The binder covers a surface of a Parcubacteria [ribosomal protein bS18]-alanine N-acetyltransferase where helices, strands and loops meet. Acidic and basic side chains lie among aromatic rings here, and the nanobody approaches them with its CDR2 and CDR3 loops.

Target: MKSKLIIRKFSASDMERIVEIEKASFPQGAYSKTRLKNLSKKHPNDFLIAQLADEIVGYVIAYHKAGKIDFDSLAVDKKYRKLGIGKKLVEFVLNRFRKKGLKKASLEVRSSNKKAIAFFQNLGFKTTKVIKHYYRDGEDAYLMEKI

Starting nanobody: QVQLVESGGGPVEAGGSLRLSCAASGRKAHSANMAWFRQAPGKEREFLSVLFSSGGRTSIADSVKGRFTMSRDPAKITVYLQMNGLKPEDTAVYYCAADPYGSSRRLRSPEFYDDWGQGTQVTVSS

Computed backbone of the complex, before any changes:
């Protein structure tokens, strides 16, 4: 009963923990510390932290782009994945933007990432396009959208 | 951290070809992802192609696939955009851009490029 999930804005003191989660979640494509810092400066209200008690357990970066909510990055610490944190982060973002009149959302995911594809499918996203050779290693991306 | 100078633009007749060059310098030039964008009057910057710093692989926008090709010299400090079958709709300012951090994703978005050249004008007459 002492653990309550809090969703809040990123702050500079969070950086080292976020880099750790990013590296563990994207071993072949982790953002650098500098890239994360630049994203936080460009989108200061759209870099959100999931926190249980004193521990940062996940984050989402999602912002308005071209009439849609662009889910740039979403990660949850592996130790906390069975607690629905990823779902809560996505739903928080969708609800926040819906209040601003924005319902459409999109993201890119590696075509090989079956777990992420299934996760977003369960949240109402569907694959609408294959972007050939999107990633540095030549892998295709799926564009997934929610209307 | 990467300085970029485009060249090779100019007037060209429809159906013609141009080769754009982008000379890169600075401390991160050898490790940067390099990209071409263009901007037509009244439009937002449009992604054309990226060449990844490792492996030499390219990714190209569907709108120019088959007509445009991106390449790099062996020293990986100059990149090129070969443009064939040019159309009046290709008229734009063409920009070279660099991601000095060697990012692996999101590289079709202009905001992931911190360093930009001044641009070179391509004008395609009908």
């Amino acid at each position: 009963m002492k653990s309550k999930l809090i969703i809040r804005k990123f702050s500079a003191s969070d950086m080292e923990r976020i880099v750790e989660i990013e590296k563990a979640s994207f071993p072949q494509g982790a953002y650098s510390k500098t890239r994360l810092k630049n994203l936080s400066k460009k989108h200061p209200n759209d870099f959100l932290i999931a926190q249980l008690a004193d521990e940062i357990v996940g984050y989402v970066i999602a912002y308005h782009k071209a009439g849609k909510i662009d889910f740039d990055s979403l990660a949850v610490d592996k130790k906390y994945r069975k607690l629905g944190i990823g779902k809560k982060l996505v739903e928080f973002v969708l609800n926040r933007f819906r209040k601003k009149g924005l319902k459409k959302a999109s993201l890119e995911v590696r075509s090989s990432n079956k777990k992420a594809i299934a996760f977003f499918q369960n949240l109402g996203f569907k694959t609408t396009k294959v972007i050939k050779h999107y990633y540095r290693d030549g892998e295709d991306a799926y564009l997934m959208e929610k209307i | 951290q990467v300085q970029l100078v485009e060249s090779g633009g100019g007037p060209v007749e429809a159906g013609g070809s141009l080769r754009l060059s982008c000379a890169a310098s600075g401390r991160k030039a050898h490790s940067a992802n390099m990209a071409w964008f263009r901007q037509a009057p009244g439009k937002e910057r449009e992604f054309l192609s990226v060449l990844f710093s490792s492996g030499g692989r390219t990714s190209i926008a569907d709108s120019v696939k088959g007509r445009f090709t991106m390449s790099r010299d062996p020293a990986k400090i100059t990149v090129y955009l070969q443009m064939n079958g040019l159309k009046p709709e290709d008229t734009a300012v063409y920009y070279c851009a660099a991601d000095p951090y060697g990012s692996s994703r999101r590289l079709r978005s202009p905001e992931f490029y911190d360093d930009w050249g001044q641009g070179t004008q391509v004008t395609v007459s009908s």

Numbering runs sequentially along each chain rather than following an antibody scheme. All structures and effects described here are predictions from a model, and none has been checked by experiment. Each mutant is built on and compared with the baseline, the best design up to that point.

## Mutant 1: CDR3

Pro110Thr is computed to be about neutral, so it is not kept. The proline has no steady partner, and threonine only grazes target Lys65. Next door, binder Glu111 loses its hydrogen bond to target Tyr63 but also escapes the like charge of target Asp72, changes that may offset each other.

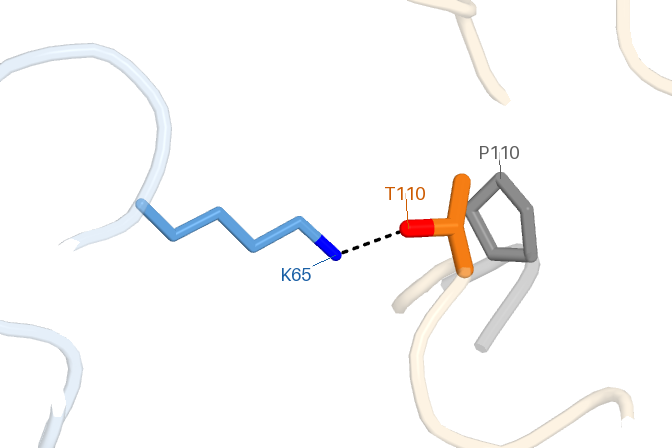
Pro110Thr beside target Lys65, with the old side chain in gray, the new one in orange and target residues in blue. Here and below, any dashes link polar atoms that lie close in one sampled model; the text follows the consensus of the predictions, so the two can differ.

## Mutant 2: CDR2 and CDR3

The calculation disfavors Phe52Met with Ser104Gly. Phenylalanine lies against target Tyr135 and Arg136, whereas methionine holds only the arginine. Glycine lacks the hydroxyl that bonded to the backbone of target Gly29, and binder Ser59 loses its bond to target His133. Either mutation could account for the decline.

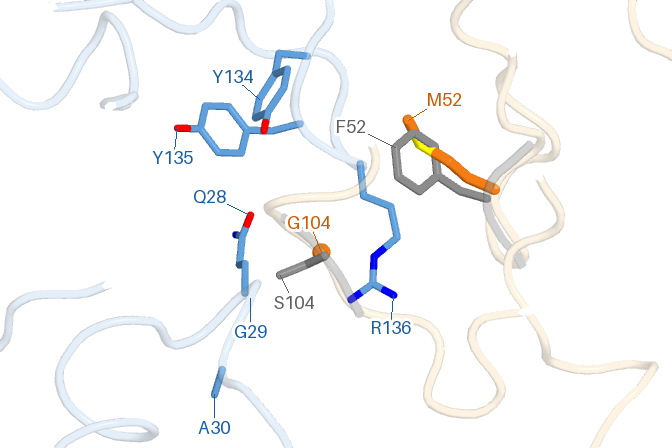
Ser104Gly and Phe52Met with target Gly29, Tyr135 and Arg136.

## Mutant 3: CDR2 and CDR3

Phe52Gln with Phe112Leu makes little computed difference, and the baseline stands. Glutamine merely skims the target's His133–Arg136 loop. Leucine preserves the backbone hydrogen bond to target Arg35 but gives up the ring's packing against Tyr31, Arg35 and Leu39. New contacts, including a backbone bond from binder Leu107 to target Tyr134, may compensate.

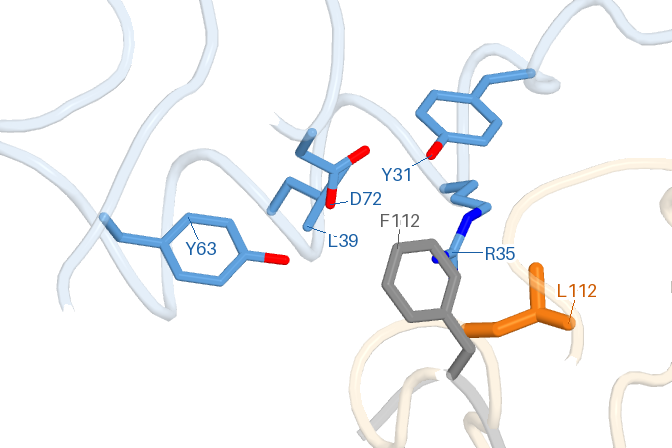
Phe112Leu with target Tyr31, Arg35 and Leu39.

## Mutant 4: CDR2 and CDR3

Phe52Ile with Ser104Val is computed to be strongly unfavorable. The model cannot place this nanobody reliably, so its contacts cannot be read. The pair removes both the ring beside target Tyr135 and the hydroxyl that bonded to target Gly29, but the cause remains unresolved.

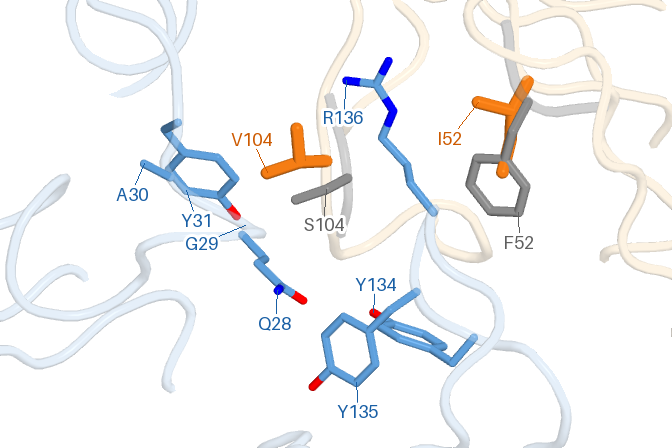
Ser104Val and Phe52Ile with target Gly29, Tyr135 and Arg136.

## Mutant 5: CDR3

Gly102Gln with Phe112Ile is favored by the calculation and becomes the baseline. Glutamine retains glycine's backbone bond to target Arg136. Isoleucine releases target Leu39 but, unlike the earlier leucine, stays against Tyr31 and Arg35. Binder Arg57 trades packing for hydrogen bonds to the backbone of target His133 and Tyr135. That rearrangement may help, though neither mutation can be credited alone.

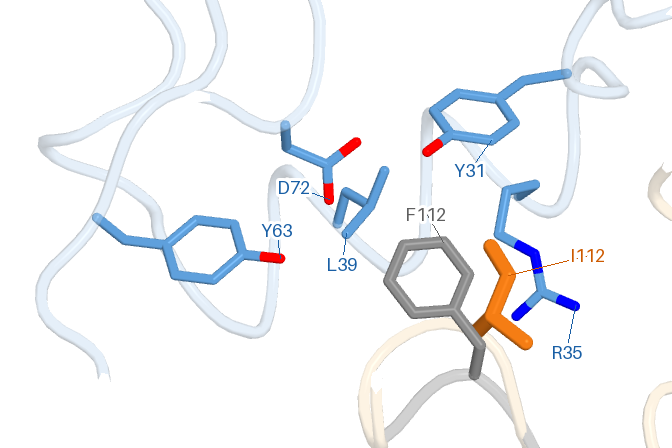
Phe112Ile with target Tyr31, Arg35 and Leu39.

## Mutant 6: CDR3

The calculation strongly disfavors Arg105Ser with Glu111Asp, and no dependable binding geometry emerges. In the baseline, Arg105 forms a salt bridge with target Glu22, bonds to Ser73 and Gly29, and lies among Phe26, Tyr31 and Tyr135. Glu111 pairs with target Lys42 and bonds to His43. Both replacements are shorter and may fail to reach these partners.

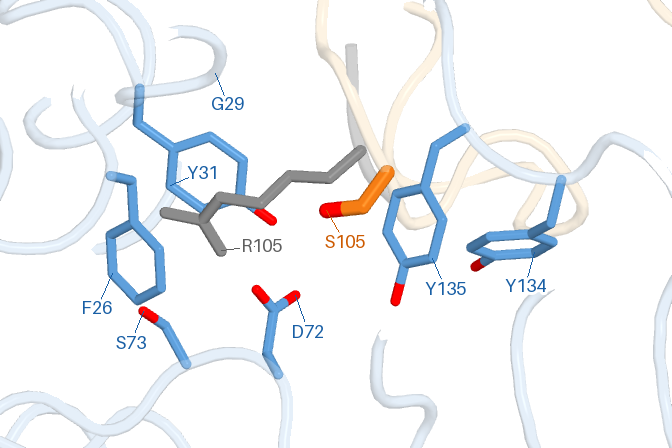
Arg105Ser with target Phe26, Tyr31, Ser73 and Tyr135.

## Mutant 7: CDR2

Arg57Leu with Ser59Leu is computed to be unfavorable. The original side chains hydrogen-bond to the target backbone, Arg57 at His133, Tyr135 and Arg136, and Ser59 at His133. Leucine cannot do this: Leu59 rests against His133, while Leu57 hardly reaches Arg136. This exposed stretch of backbone appears better served by polar partners.

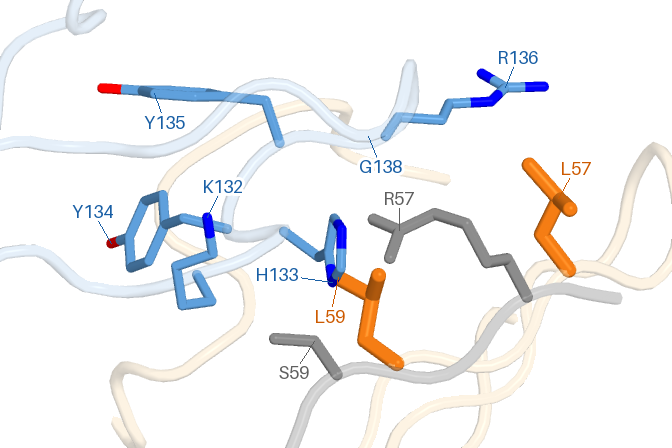
Arg57Leu and Ser59Leu with target His133, Tyr135 and Arg136.

## Mutant 8: CDR3

Arg108Leu with Glu111Val is strongly disfavored by the calculation. Leu108 keeps the arginine's contact with target Tyr134 and adds Ile131. Val111 settles against target Leu39 and Tyr63, but forfeits the salt bridge to Lys42 and the hydrogen bond to His43. Losing the carboxylate is the likelier cause, with added nonpolar contact apparently a poor substitute.

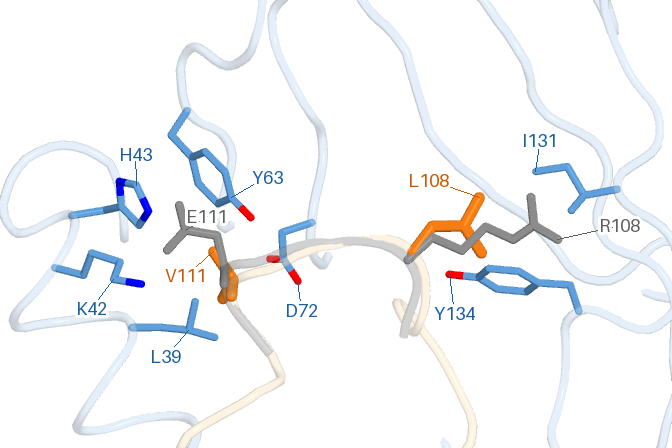
Glu111Val and Arg108Leu with target Lys42, His43, Tyr63, Ile131 and Tyr134.

## Mutant 9: CDR2 and CDR3

For Ser54Asn with Glu111Pro, the computed effect is strongly unfavorable, and the nanobody's placement becomes uncertain. Ser54 only brushes target Arg136, so it has little contact to lose. Proline removes the charge facing target Lys42 and restricts the backbone, making position 111 the more plausible source of trouble.

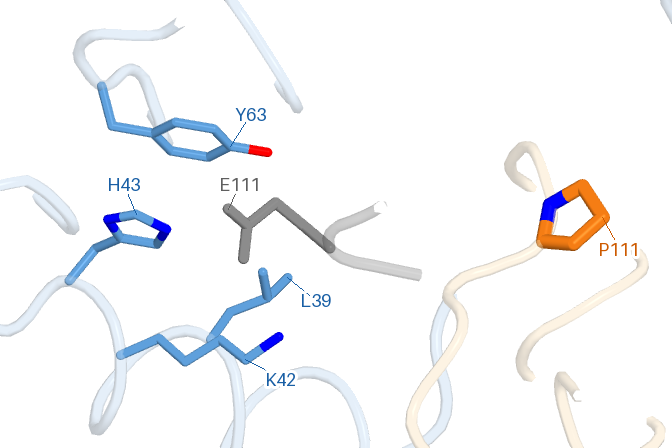
Glu111Pro, laid onto the baseline's pose, with target Lys42, His43 and Tyr63.

## Mutant 10: CDR2 and CDR3

The calculation disfavors Phe52Asp with Glu111Gln. Aspartate gains a salt bridge to target Arg136 at the expense of the ring's packing. Glutamine, similar to glutamate in size but uncharged, lies against target Tyr63 and Lys65 and loses the links to Lys42 and His43. The new ion pair does not seem to repay these losses.

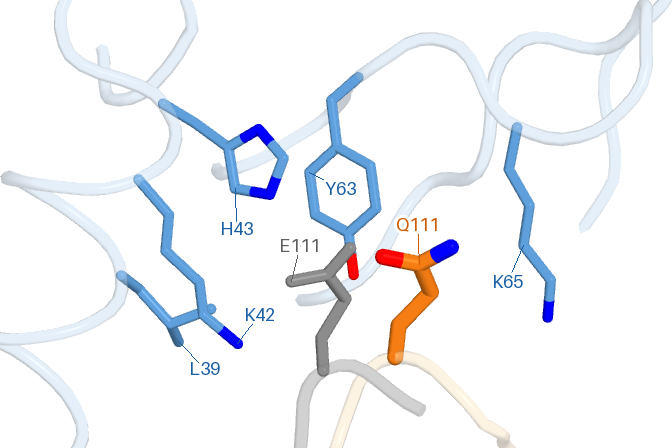
Glu111Gln with target Lys42, His43, Tyr63 and Lys65.

## Mutant 11: CDR3

Asp99Tyr leaves the computed result essentially unchanged and is not adopted. The salt bridge to target Arg35 gives way to a glancing contact, while binder Ser103 and Ser104 gain bonds to the target backbone. The ion pair appears dispensable, perhaps because other binder residues also engage Arg35.

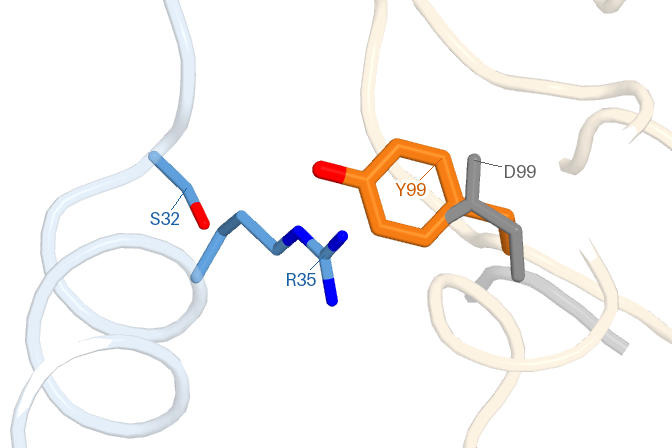
Asp99Tyr with target Ser32 and Arg35.

## Mutant 12: CDR3

Leu107Pro is computed to be favorable and is carried forward. Leucine scarcely meets target Tyr134, whereas proline sits against it. Binder Glu111 gains a backbone bond to target Arg35, as Gln102 loses its own to Arg136. Proline rings often pair well with aromatic faces, and this one may also steady the loop.

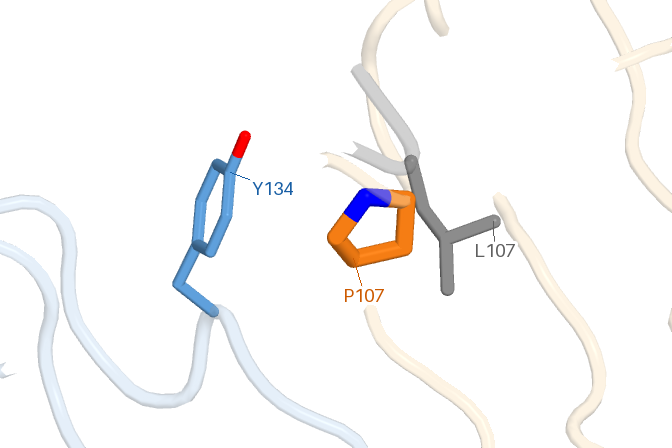
Leu107Pro beside target Tyr134.

## Mutant 13: CDR3

The calculation favors Ser104Thr with Pro110Thr, and both enter the baseline. Ser104 by now has only marginal contacts, while threonine, with its extra methyl group, nestles against target Arg136. Thr110 hydrogen-bonds to target Lys65, which a proline side chain cannot do. Pro110Thr was neutral alone in the starting design, so the gain may come from Thr104, the combination or the altered loop.

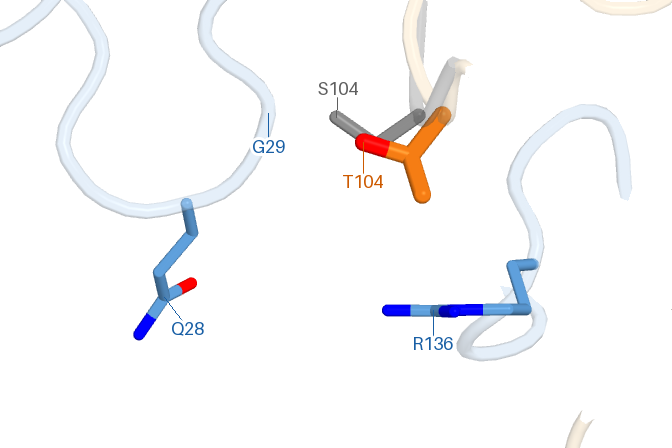
Ser104Thr with target Gln28, Gly29 and Arg136.

## Mutant 14: CDR2 and CDR3

Arg57Pro with Arg106Ser is computed to be unfavorable. Arg106 forms salt bridges with target Asp70, Asp72 and Glu108 and bonds to Tyr63; serine engages Tyr31 instead. Pro57 gives up the hydrogen bond to the backbone of target Arg136. Leaving the acidic cluster without a positive partner probably contributes to the decline.

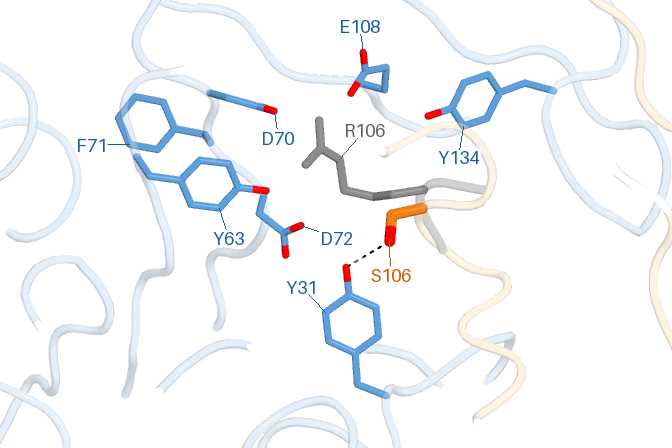
Arg106Ser with target Tyr31, Tyr63, Asp70, Asp72 and Glu108.

## Mutant 15: CDR2 and CDR3

Phe52Glu with Ser103Gln is strongly disfavored by the calculation. Glutamate pairs with target Arg136 but loses Tyr135. Glutamine replaces serine's hydrogen bond to target Arg35 with packing against Tyr31 and Arg35 and a bond to the Ser32 backbone. Binder Ser59 and Asp99 lose their links to the target, though these changes do not readily explain so large a penalty.

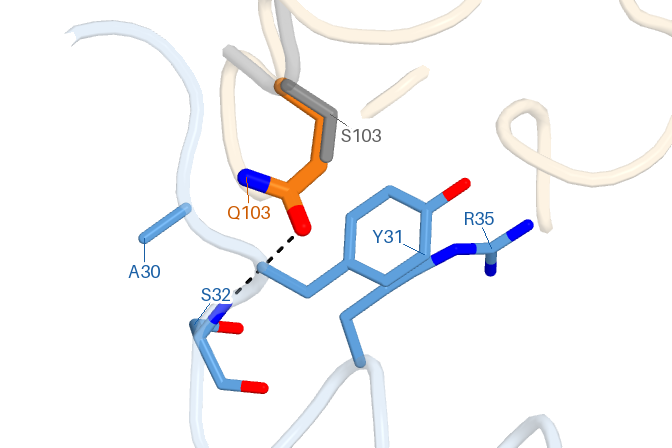
Ser103Gln with target Tyr31, Ser32 and Arg35.

## Mutant 16: CDR2 and CDR3

Ser59Asn with Arg106Asn is computed to be strongly unfavorable. Asn59 keeps the bond to the backbone of target His133 and adds Lys132. Asn106 hydrogen-bonds to target Tyr31 and Asp72, but the arginine's salt bridges vanish, as does the bond from binder Thr110 to target Lys65. Neutral hydrogen bonds seem unable to replace the charge.

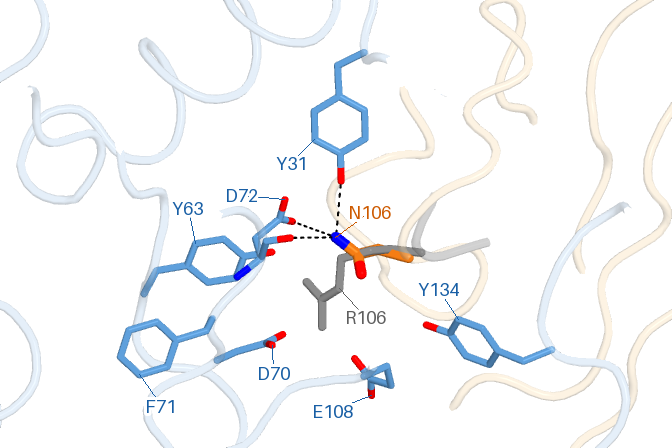
Arg106Asn with target Tyr31, Asp70, Asp72 and Glu108.

## Mutant 17: CDR3

Arg108Tyr is neither favored nor disfavored by the calculation, and arginine stays. Tyrosine keeps the contact with target Tyr134 and extends to Ile131, without a clear benefit. Leucine made the same contacts, so this tolerance fits the inference that Glu111Val caused the loss in mutant 8.

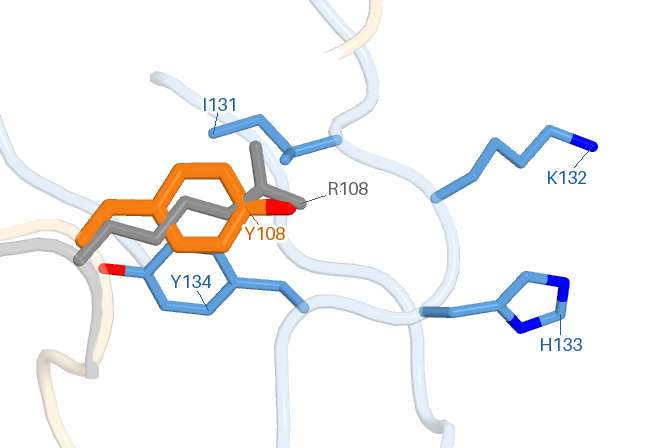
Arg108Tyr with target Ile131 and Tyr134.

## What the target asks of a binder

The best design overall is mutant 13, carrying Gly102Gln, Ser104Thr, Leu107Pro, Pro110Thr and Phe112Ile. The calculation strongly favors it over the starting nanobody and models its interface with confidence.

Final nanobody: QVQLVESGGGPVEAGGSLRLSCAASGRKAHSANMAWFRQAPGKEREFLSVLFSSGGRTSIADSVKGRFTMSRDPAKITVYLQMNGLKPEDTAVYYCAADPYQSTRRPRSTEIYDDWGQGTQVTVSS

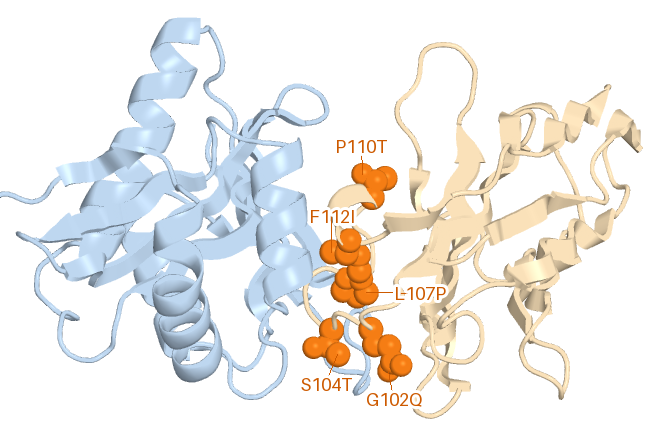
The final complex, with the target in pale blue, the binder in pale orange and side chains that differ from the start as orange spheres.

The predictions favor long, charged side chains at the heart of CDR3. Binder Arg105 reaches target Glu22 and lies against Phe26 and Tyr31, Arg106 meets the acidic cluster of Asp70, Asp72 and Glu108, and Glu111 engages Lys42 and His43. Every mutant that shortens or neutralizes one of these is disfavored, although each also carries a second mutation.

Around them, the calculation prefers compact residues: proline at binder position 107 against target Tyr134 and, with less certain individual credit, threonines at 104 and 110 and isoleucine at 112. In CDR2 it supports hydrogen-bond donors at 57 and 59 facing the target backbone, and no mutant replacing Phe52 improves on its baseline. Positions 99 and 108 tolerate tyrosine. The changes to avoid, by these predictions, are those that trade the central salt bridges or the CDR2 backbone contacts for nonpolar packing, or that put an acid in place of Phe52 to pair with target Arg136.